Substitutions in a nanobody directed at a PemK-like toxin

The target is a PemK-like plasmid maintenance toxin from Hyphomicrobiales. The site is a largely hydrophobic surface where a helix lies beside β-strands, bordered by basic side chains. All structures and outcomes described here are computed predictions, not measurements.

Target sequence: MLPAEIKVGHVFRYSYLWHWQHREGREEGDKDRPCLVLALVAMQEDGSPVVRVLPITHSPPSDPDDAIEIPAAVKLRLRLDGERSWIVLTESNRFAWPGPDIRPLETESGYYGPLPPSLFAAVKRRFIAIATGQAHTSTSRTA

Starting binder, a 113-residue nanobody: DVQLVESGGGLVQPGGSLRLSCAASESIADIVVMAWYRQGPGEQRELVAVILGISDTDYADSVKGRFTISRDNAKNMVYLLMSNLRPEDTAVYYCNRSPNYPWGQGTQVTVSS

Predicted complex (target, then binder):
């Protein structure tokens, strides 16, 4: 199913567009991946919410501060695959919800599920630290 | 570049309140984190308050419970409501998305009896 409502702190399936792909002129990512709903960042004039999402990847970060690894127990609860995964903190996608790039799951909610509250709090703290201490790369998605 | 103009500072007695404003020259909706910083006499600039998105906030320990950050993307404004002000809050206050971007002139807050 597709998600019916926004759930901040939840993981969903999304066609994430990496910043390097956007710089090459691409409008779509290479494949779908788990992504985290980080924040509601605006409301459009028509009442549509605008969200920012972070990608989850199997690629370990070059700098350990640039991503947070998802613990294996959390991956199991979310029914993600068994490979190590990281929530990337140095870039995001921005779009008006729901947009054309959200992908369905076989769950009733359309989400994999929530991060544990302590993990999500750590993600937010480190994202904020990066954003307020250095430039953050944001990619806007077209609807 | 987005230009930021801080205002609302002034002289206030201890225990008083002020509301600082930060006017942006263009849309801040793309800017996921906005923050207030302050710099006291002879001190380094320090982060005071941060807002992630439209409602998710955090604060330096020295101001928790006394300061409130908010933003209004439709008006391109960021606010800092300061209450129960103390002499150690005396500083020039700046808003910015990140220290890597140009700073505005700031707004002076002076807390003295």
């Amino acid at each position: 199913m597709l998600p019916a409502e926004i759930k901040v702190g939840h993981v969903f399936r999304y066609s994430y567009l990496w910043h390097w792909q956007h710089r090459e002129g691409r409008e779509e990512g290479d494949k779908d991946r788990p992504c985290l709903v980080l924040a509601l960042v605006a409301m459009q004039e028509d009442g549509s919410p605008v969200v920012r999402v972070l990608p989850i990847t199997h690629s370990p970060p070059s700098d350990p501060d640039d991503a947070i690894e998802i613990p294996a127990a959390v991956k199991l609860r979310l029914r993600l695959d068994g490979e190590r995964s990281w929530i990337v903190l140095t870039e995001s996608n921005r779009f008006a919800w729901p947009g054309p790039d959200i992908r369905p799951l076989e769950t009733e909610s359309g989400y994999y599920g929530p991060l544990p509250p302590s993990l999500f709090a750590a993600v937010k703290r480190r994202f904020i630290a990066i954003a307020t201490g250095q430039a953050h790369t944001s990619t806007s998605r077209t609807a | 570049d987005v230009q930021l103009v801080e205002s609302g500072g002034g002289l206030v007695q201890p225990g008083g309140s002020l509301r600082l404003s930060c006017a942006a020259s263009e849309s801040i909706a793309d800017i996921v984190v906005m923050a207030w910083y302050r710099q006291g006499p002879g001190e380094q600039r320090e982060l005071v308050a941060v807002i992630l998105g439209i409602s998710d906030t955090d604060y330096a320990d020295s101001v928790k419970g006394r300061f409130t950050i908010s933003r209004d993307n439709a008006k391109n404004m960021v606010y800092l409501l300061m209450s129960n002000l103390r002499p150690e809050d005396t500083a020039v206050y700046y808003c910015n998305r990140s220290p890597n971007y140009p700073w505005g002139q700031g707004t002076q807050v002076t807390v003295s009896s």

Numbering is sequential along each chain and follows no antibody scheme. In the starting model, the binder's CDR1 and CDR2 loops cover target strand residues Leu38, Leu40 and Val41 and helix residues Phe127 and Ile128, while CDR3 meets the end of the helix at target Thr132. Binder Asp30 and Asp56 form salt bridges with target Arg94 and Lys124, respectively. Each mutant is made from, and compared with, the best design so far, called the baseline.

Upon substitution of A29E and L52V, the complex is predicted to form less readily. Binder Ala29 in CDR1 only grazes target Val41 and Arg94, whereas binder Leu52 in CDR2 sits against target Leu38, Lys124, Phe127 and Ile128. The mutant cannot be placed reliably on the target. The shorter valine may underfill this patch, although the new glutamate could also be responsible.

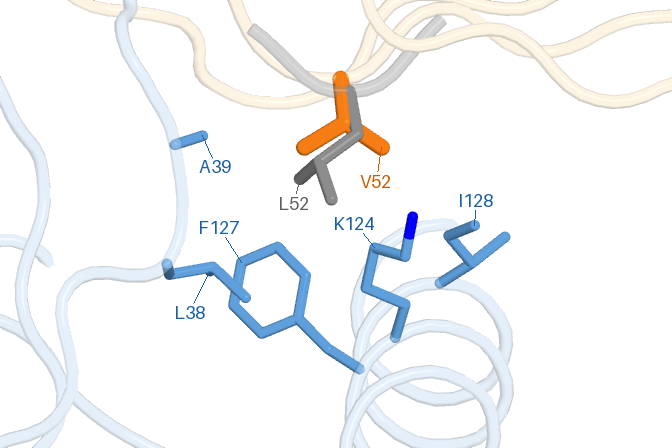
L52V near target Leu38, Lys124, Phe127 and Ile128, with the old side chain in gray, the new one in orange and target residues in blue. Here and below, any dashes link polar atoms that lie close in one sampled model; a bond that most other predictions lack is treated as absent in the text.

Introduced into the starting binder, G53S is a large setback for predicted binding. Binder Gly53 in CDR2 lies lightly against target Ala39, Leu40 and Val41, and the serine mutant yields no dependable model of the complex. The loop may need a backbone conformation that favors glycine, or may lack room for a side chain.

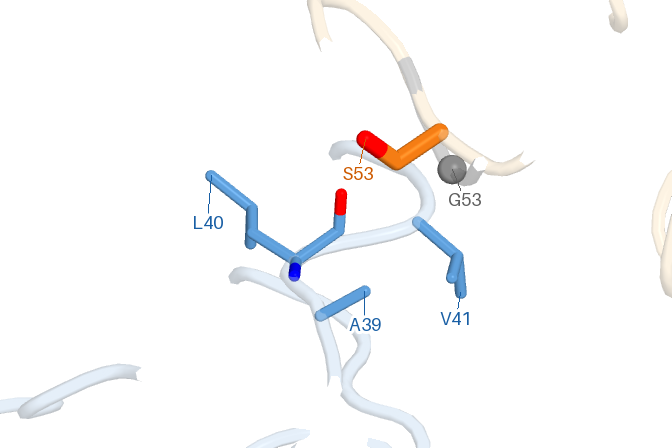
G53S beside target Ala39, Leu40 and Val41.

The binder bearing V50L and L52F is expected to engage the target less tightly than the baseline does. Both original CDR2 residues contact target Ile128, with binder Leu52 also reaching across to the strand. The mutant's binding geometry is uncertain. Both substitutions preserve hydrophobicity but add bulk, so crowding against the helix is a plausible cause.

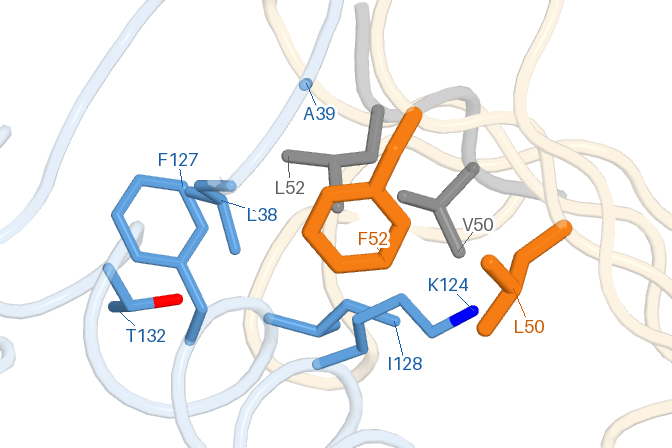
V50L and L52F with target Leu38, Lys124, Phe127, Ile128 and Thr132.

The next mutant combines I54Y and R97F, and predicted binding is about unchanged. At binder position 54 in CDR2, tyrosine keeps the backbone hydrogen bond to target Leu40 but trades packing against Leu40 and Val41 for contact with Ala42. Binder position 97 in CDR3 stays at the margin, near target Ala131. A bond between backbones can survive a change of side chain, which may explain the tolerance. Neither substitution is kept.

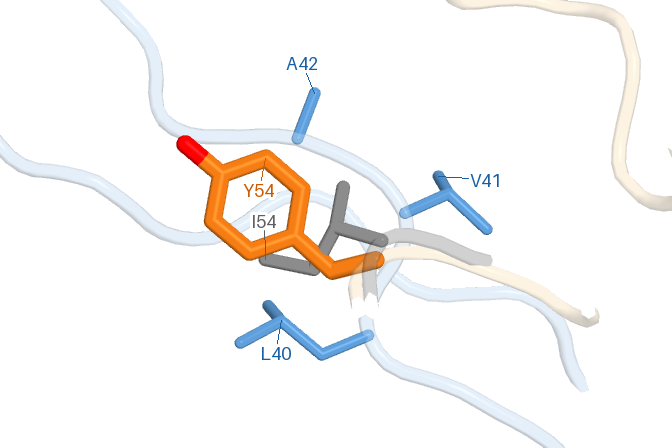
I54Y beside target Leu40, Val41 and Ala42.

With A29V and I54Y, modelled affinity probably sinks below the baseline. No trustworthy arrangement emerges, so the fate of the bond between binder residue 54 and target Leu40 is unknown. Since tyrosine is tolerated alongside R97F, suspicion falls on the bulkier binder Val29, at a position near target Val41 and Arg94, but no mutant isolates it.

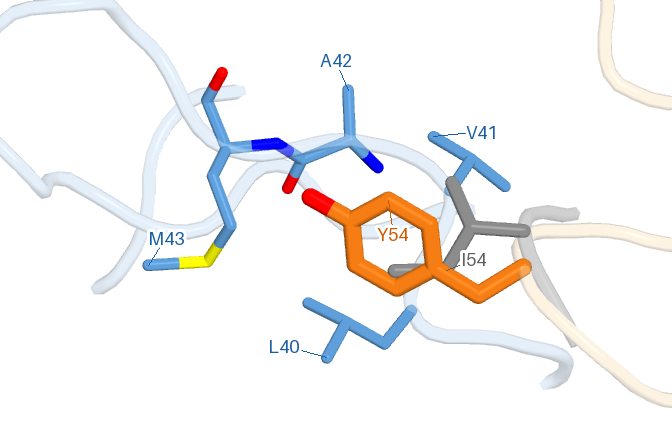
I54Y with target Leu40, Val41, Ala42 and Met43.

Upon the V32R substitution, the complex is predicted to form far less readily. Binder Val32 in CDR1 rests against target Arg52 and Phe127, and the arginine mutant has no well-defined placement. A long, positively charged side chain probably fits poorly in this space and may be repelled by the target arginine. The starting design remains the baseline.

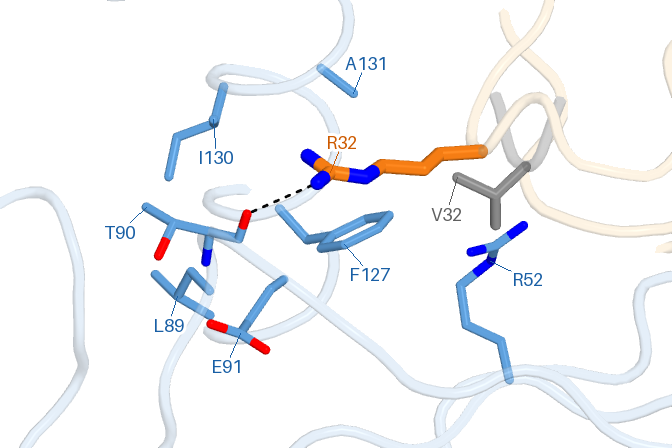
V32R among target Arg52, Glu91, Phe127, Ile130 and Ala131.

Introduced together, R97V and P99I are an improvement for predicted binding, and both enter the baseline. Binder Pro99 in CDR3 simply leans on target Thr132, whereas Ile99 forms a backbone-to-backbone hydrogen bond with it and contacts target Gly133 and Thr137. Replacing proline frees the backbone and supplies an amide hydrogen, which may permit this pairing. Binder position 97 remains peripheral, though its share of the gain cannot be separated. Elsewhere, binder Val33, Leu52 and Ser98 gain contacts with target Ile128, Ala39 and Thr132, respectively.

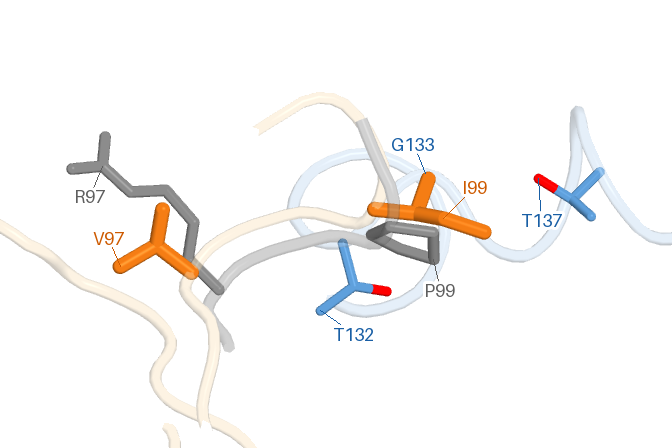
R97V and P99I with target Thr132, Gly133 and Thr137.

The binder bearing V32I and the reversion V97R is computed to engage the target more tightly than the baseline does, and it becomes the new baseline. Like the valine before it, binder Ile32 contacts target Val41, Arg52 and Phe127, and its extra carbon may fill that space better. The restored Arg97 only brushes target Ala131 and Thr132, but a contribution from it is not excluded. Binder Val33 also gains contact with target Thr132, and binder Ile54 with target Ala42.

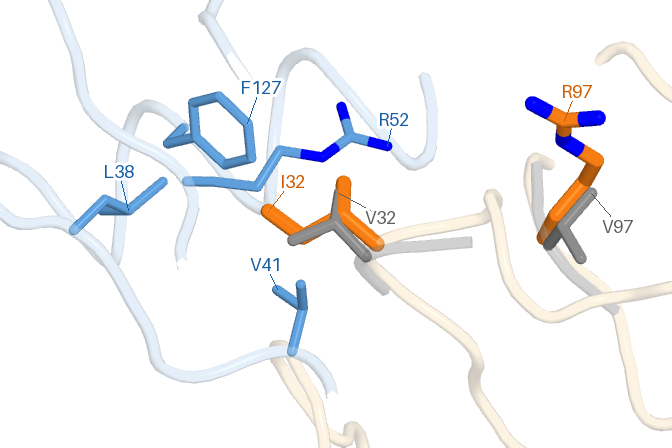
V32I and V97R, shown with target Leu38, Val41, Arg52 and Phe127.

The next substitution, N100L, makes little difference to predicted binding. Binder Asn100 in CDR3 scarcely reaches target Gly133, while leucine lies against both Gly133 and Gln134. Meanwhile, binder Ile54 loses contact with target Ala42. These changes may cancel, or added packing against this polar loop may be worth little. Asn100 is retained.

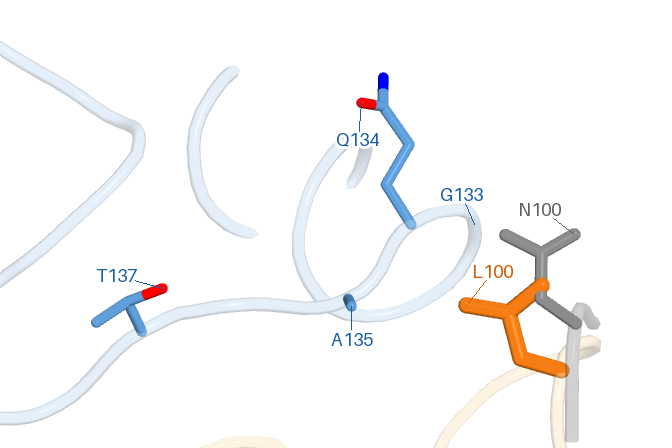
N100L near target Gly133, Gln134, Ala135 and Thr137.

With I32F and S98Q, predicted affinity probably falls far below the baseline. Before the change, binder Ile32 fits among target Val41, Arg52 and Phe127, and binder Ser98 in CDR3 hydrogen-bonds to the backbone of target Thr132. The mutant complex is too uncertain for its contacts to be read. The aromatic ring may be too large, the glutamine too long, or both.

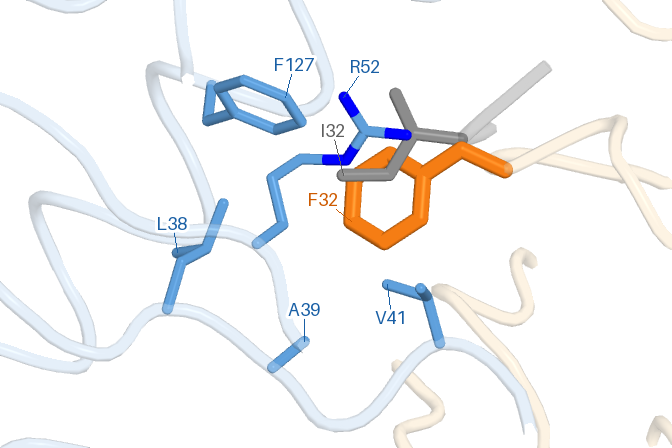
I32F among target Leu38, Ala39, Val41, Arg52 and Phe127.

Upon the single substitution I32L, the modelled complex forms far less readily. Binder Leu32 still meets target Arg52 and Phe127 but loses Val41, and binder Val33 loses target Thr132. Because leucine and isoleucine are isomers, the result points to shape. A preference for a compact, β-branched side chain would fit all the residues tried at this position.

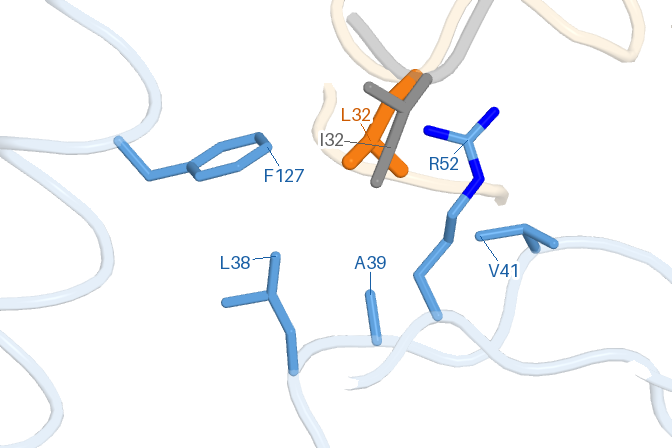
I32L among target Leu38, Ala39, Val41, Arg52 and Phe127.

Introduced alone, S98N improves predicted binding and is carried forward. Binder Asn98 keeps the serine's packing against target Thr132, but its hydrogen bond goes to the backbone of target Ala131 instead of Thr132. Carbonyl groups at the end of a helix often lack partners, and the asparagine amide may have a suitable length to reach one.

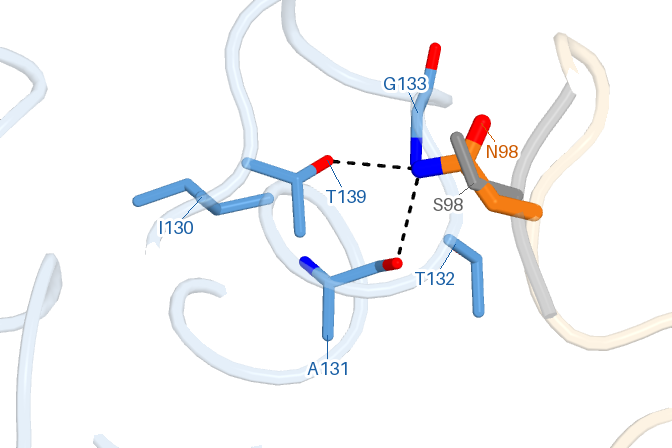
S98N near target Ile130, Ala131, Thr132 and Gly133.

The binder bearing I99Y and N100H is predicted to hold the target less tightly than the baseline does. Binder Tyr99 preserves the backbone bond with target Thr132 but loses the isoleucine's packing against Gly133, which binder His100, like the asparagine, only skims. Added contact between binder Asp56 and target Lys124 does not compensate. The lost packing may explain the decline, though the two substitutions are not separated.

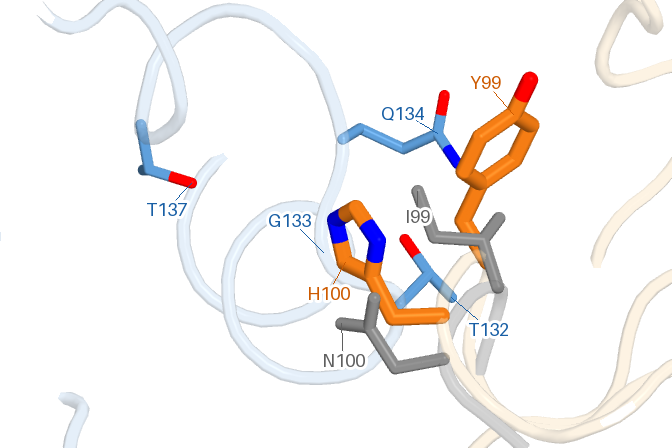
I99Y and N100H with target Thr132, Gly133, Gln134 and Thr137.

The next mutant pairs V33I with L52I, and predicted binding suffers greatly. In CDR1, binder Ile33 keeps the valine's contacts with target Ile128, Ala131 and Thr132 and adds Phe127. Binder Ile52, however, retains only target Lys124 and Ile128, losing Leu38, Ala39 and Phe127. Together with the earlier mutant containing L52V, this suggests that β-branched residues cannot span helix and strand as leucine does. Crowding from binder Ile33 is also possible.

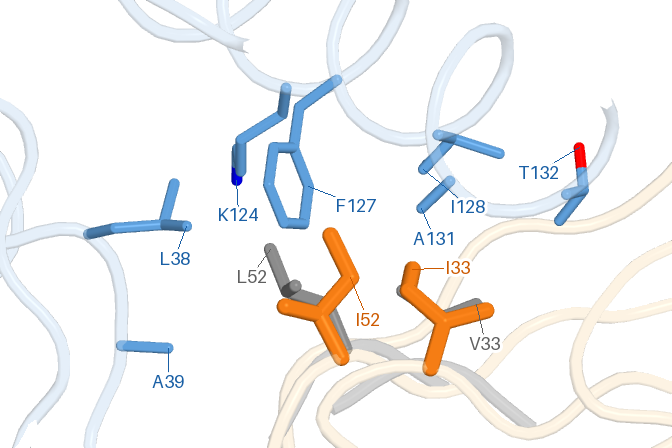
V33I and L52I with target Leu38, Ala39, Lys124, Phe127, Ile128, Ala131 and Thr132.

With D30E and I99T, computed affinity probably drops below the baseline. Binder Glu30 in CDR1 keeps both the backbone hydrogen bond to target Arg52 and the salt bridge with Arg94. Binder Thr99 keeps the backbone pairing with target Thr132 and adds a hydrogen bond to it, but gives up packing against Gly133. Binder Asn100 gains a bond to the backbone of target Gly133, while binder Leu52 loses target Ile128. The new polar bonds, which compete with water, may not repay the lost packing, and the longer glutamate may carry its own cost.

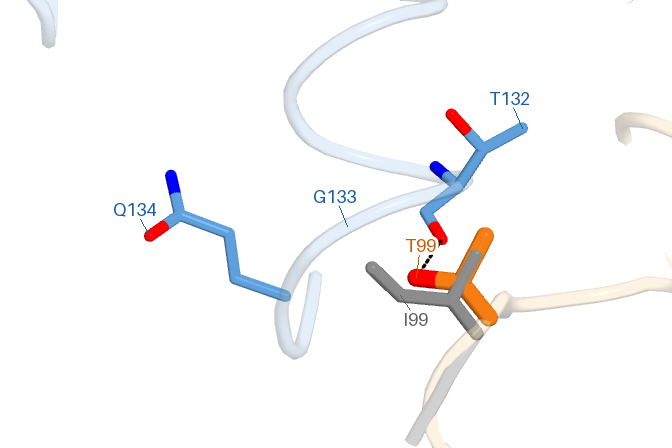
I99T beside target Thr132, Gly133 and Gln134.

Upon the V50M substitution, the complex is predicted to form far less readily. Binder Met50 contacts target Ile128 as the valine does, but binder Val33, Leu52 and Ile99 lose their contacts with target Ala131, Leu38 and Gly133, respectively. A new hydrogen bond from binder Asn100 to the backbone of target Gly133 does not offset this. The scattered losses suggest that the longer side chain shifts the binder on the helix.

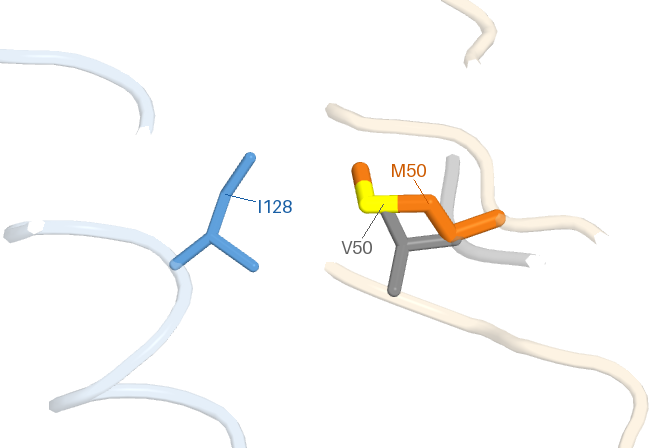
V50M beside target Ile128.

The best design overall is the baseline established by S98N. It differs from the start by V32I, S98N and P99I, has a confidently modelled interface, and is predicted to bind far better than the starting nanobody.

Final sequence: DVQLVESGGGLVQPGGSLRLSCAASESIADIIVMAWYRQGPGEQRELVAVILGISDTDYADSVKGRFTISRDNAKNMVYLLMSNLRPEDTAVYYCNRNINYPWGQGTQVTVSS

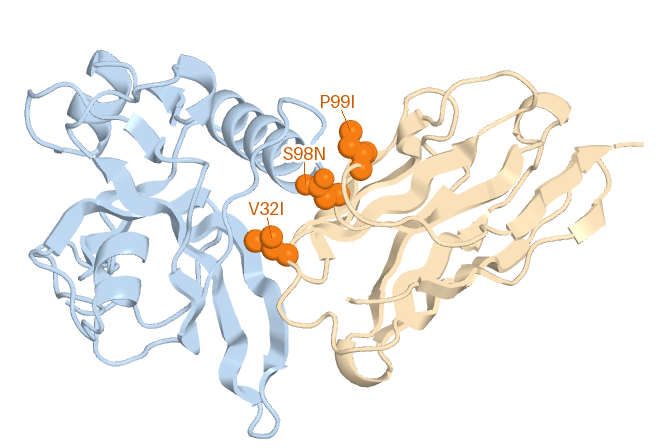
The whole final complex, with the target in pale blue, the binder in pale orange and the side chains changed by V32I, S98N and P99I as orange spheres.

For this target, the predictions favor a closely fitted aliphatic core. Binder position 32 suits a β-branched residue, with isoleucine in the best design meeting target Val41, Arg52 and Phe127. Binder Leu52 spans the target's strand and helix, while the small Val33 and Val50 lie against the helix at target Ile128. Backbone interactions flank this core. On one side, binder Ile54, preceded by Gly53, pairs with target Leu40. On the other, binder Asn98 bonds to target Ala131, and binder Ile99 pairs with target Thr132 while covering Gly133. Acidic residues at binder positions 30 and 56 complement target Arg94 and Lys124, whereas binder positions 97 and 100 appear more permissive.

The predictions most clearly disfavor arginine or leucine at binder position 32, serine at 53 and methionine at 50. Evidence from paired substitutions also cautions against enlarging binder Ala29, replacing Leu52, and placing phenylalanine at 32 or tyrosine or threonine at 99. In general, they favor keeping the shape of the core over adding bulk or hydrogen bonds at its expense.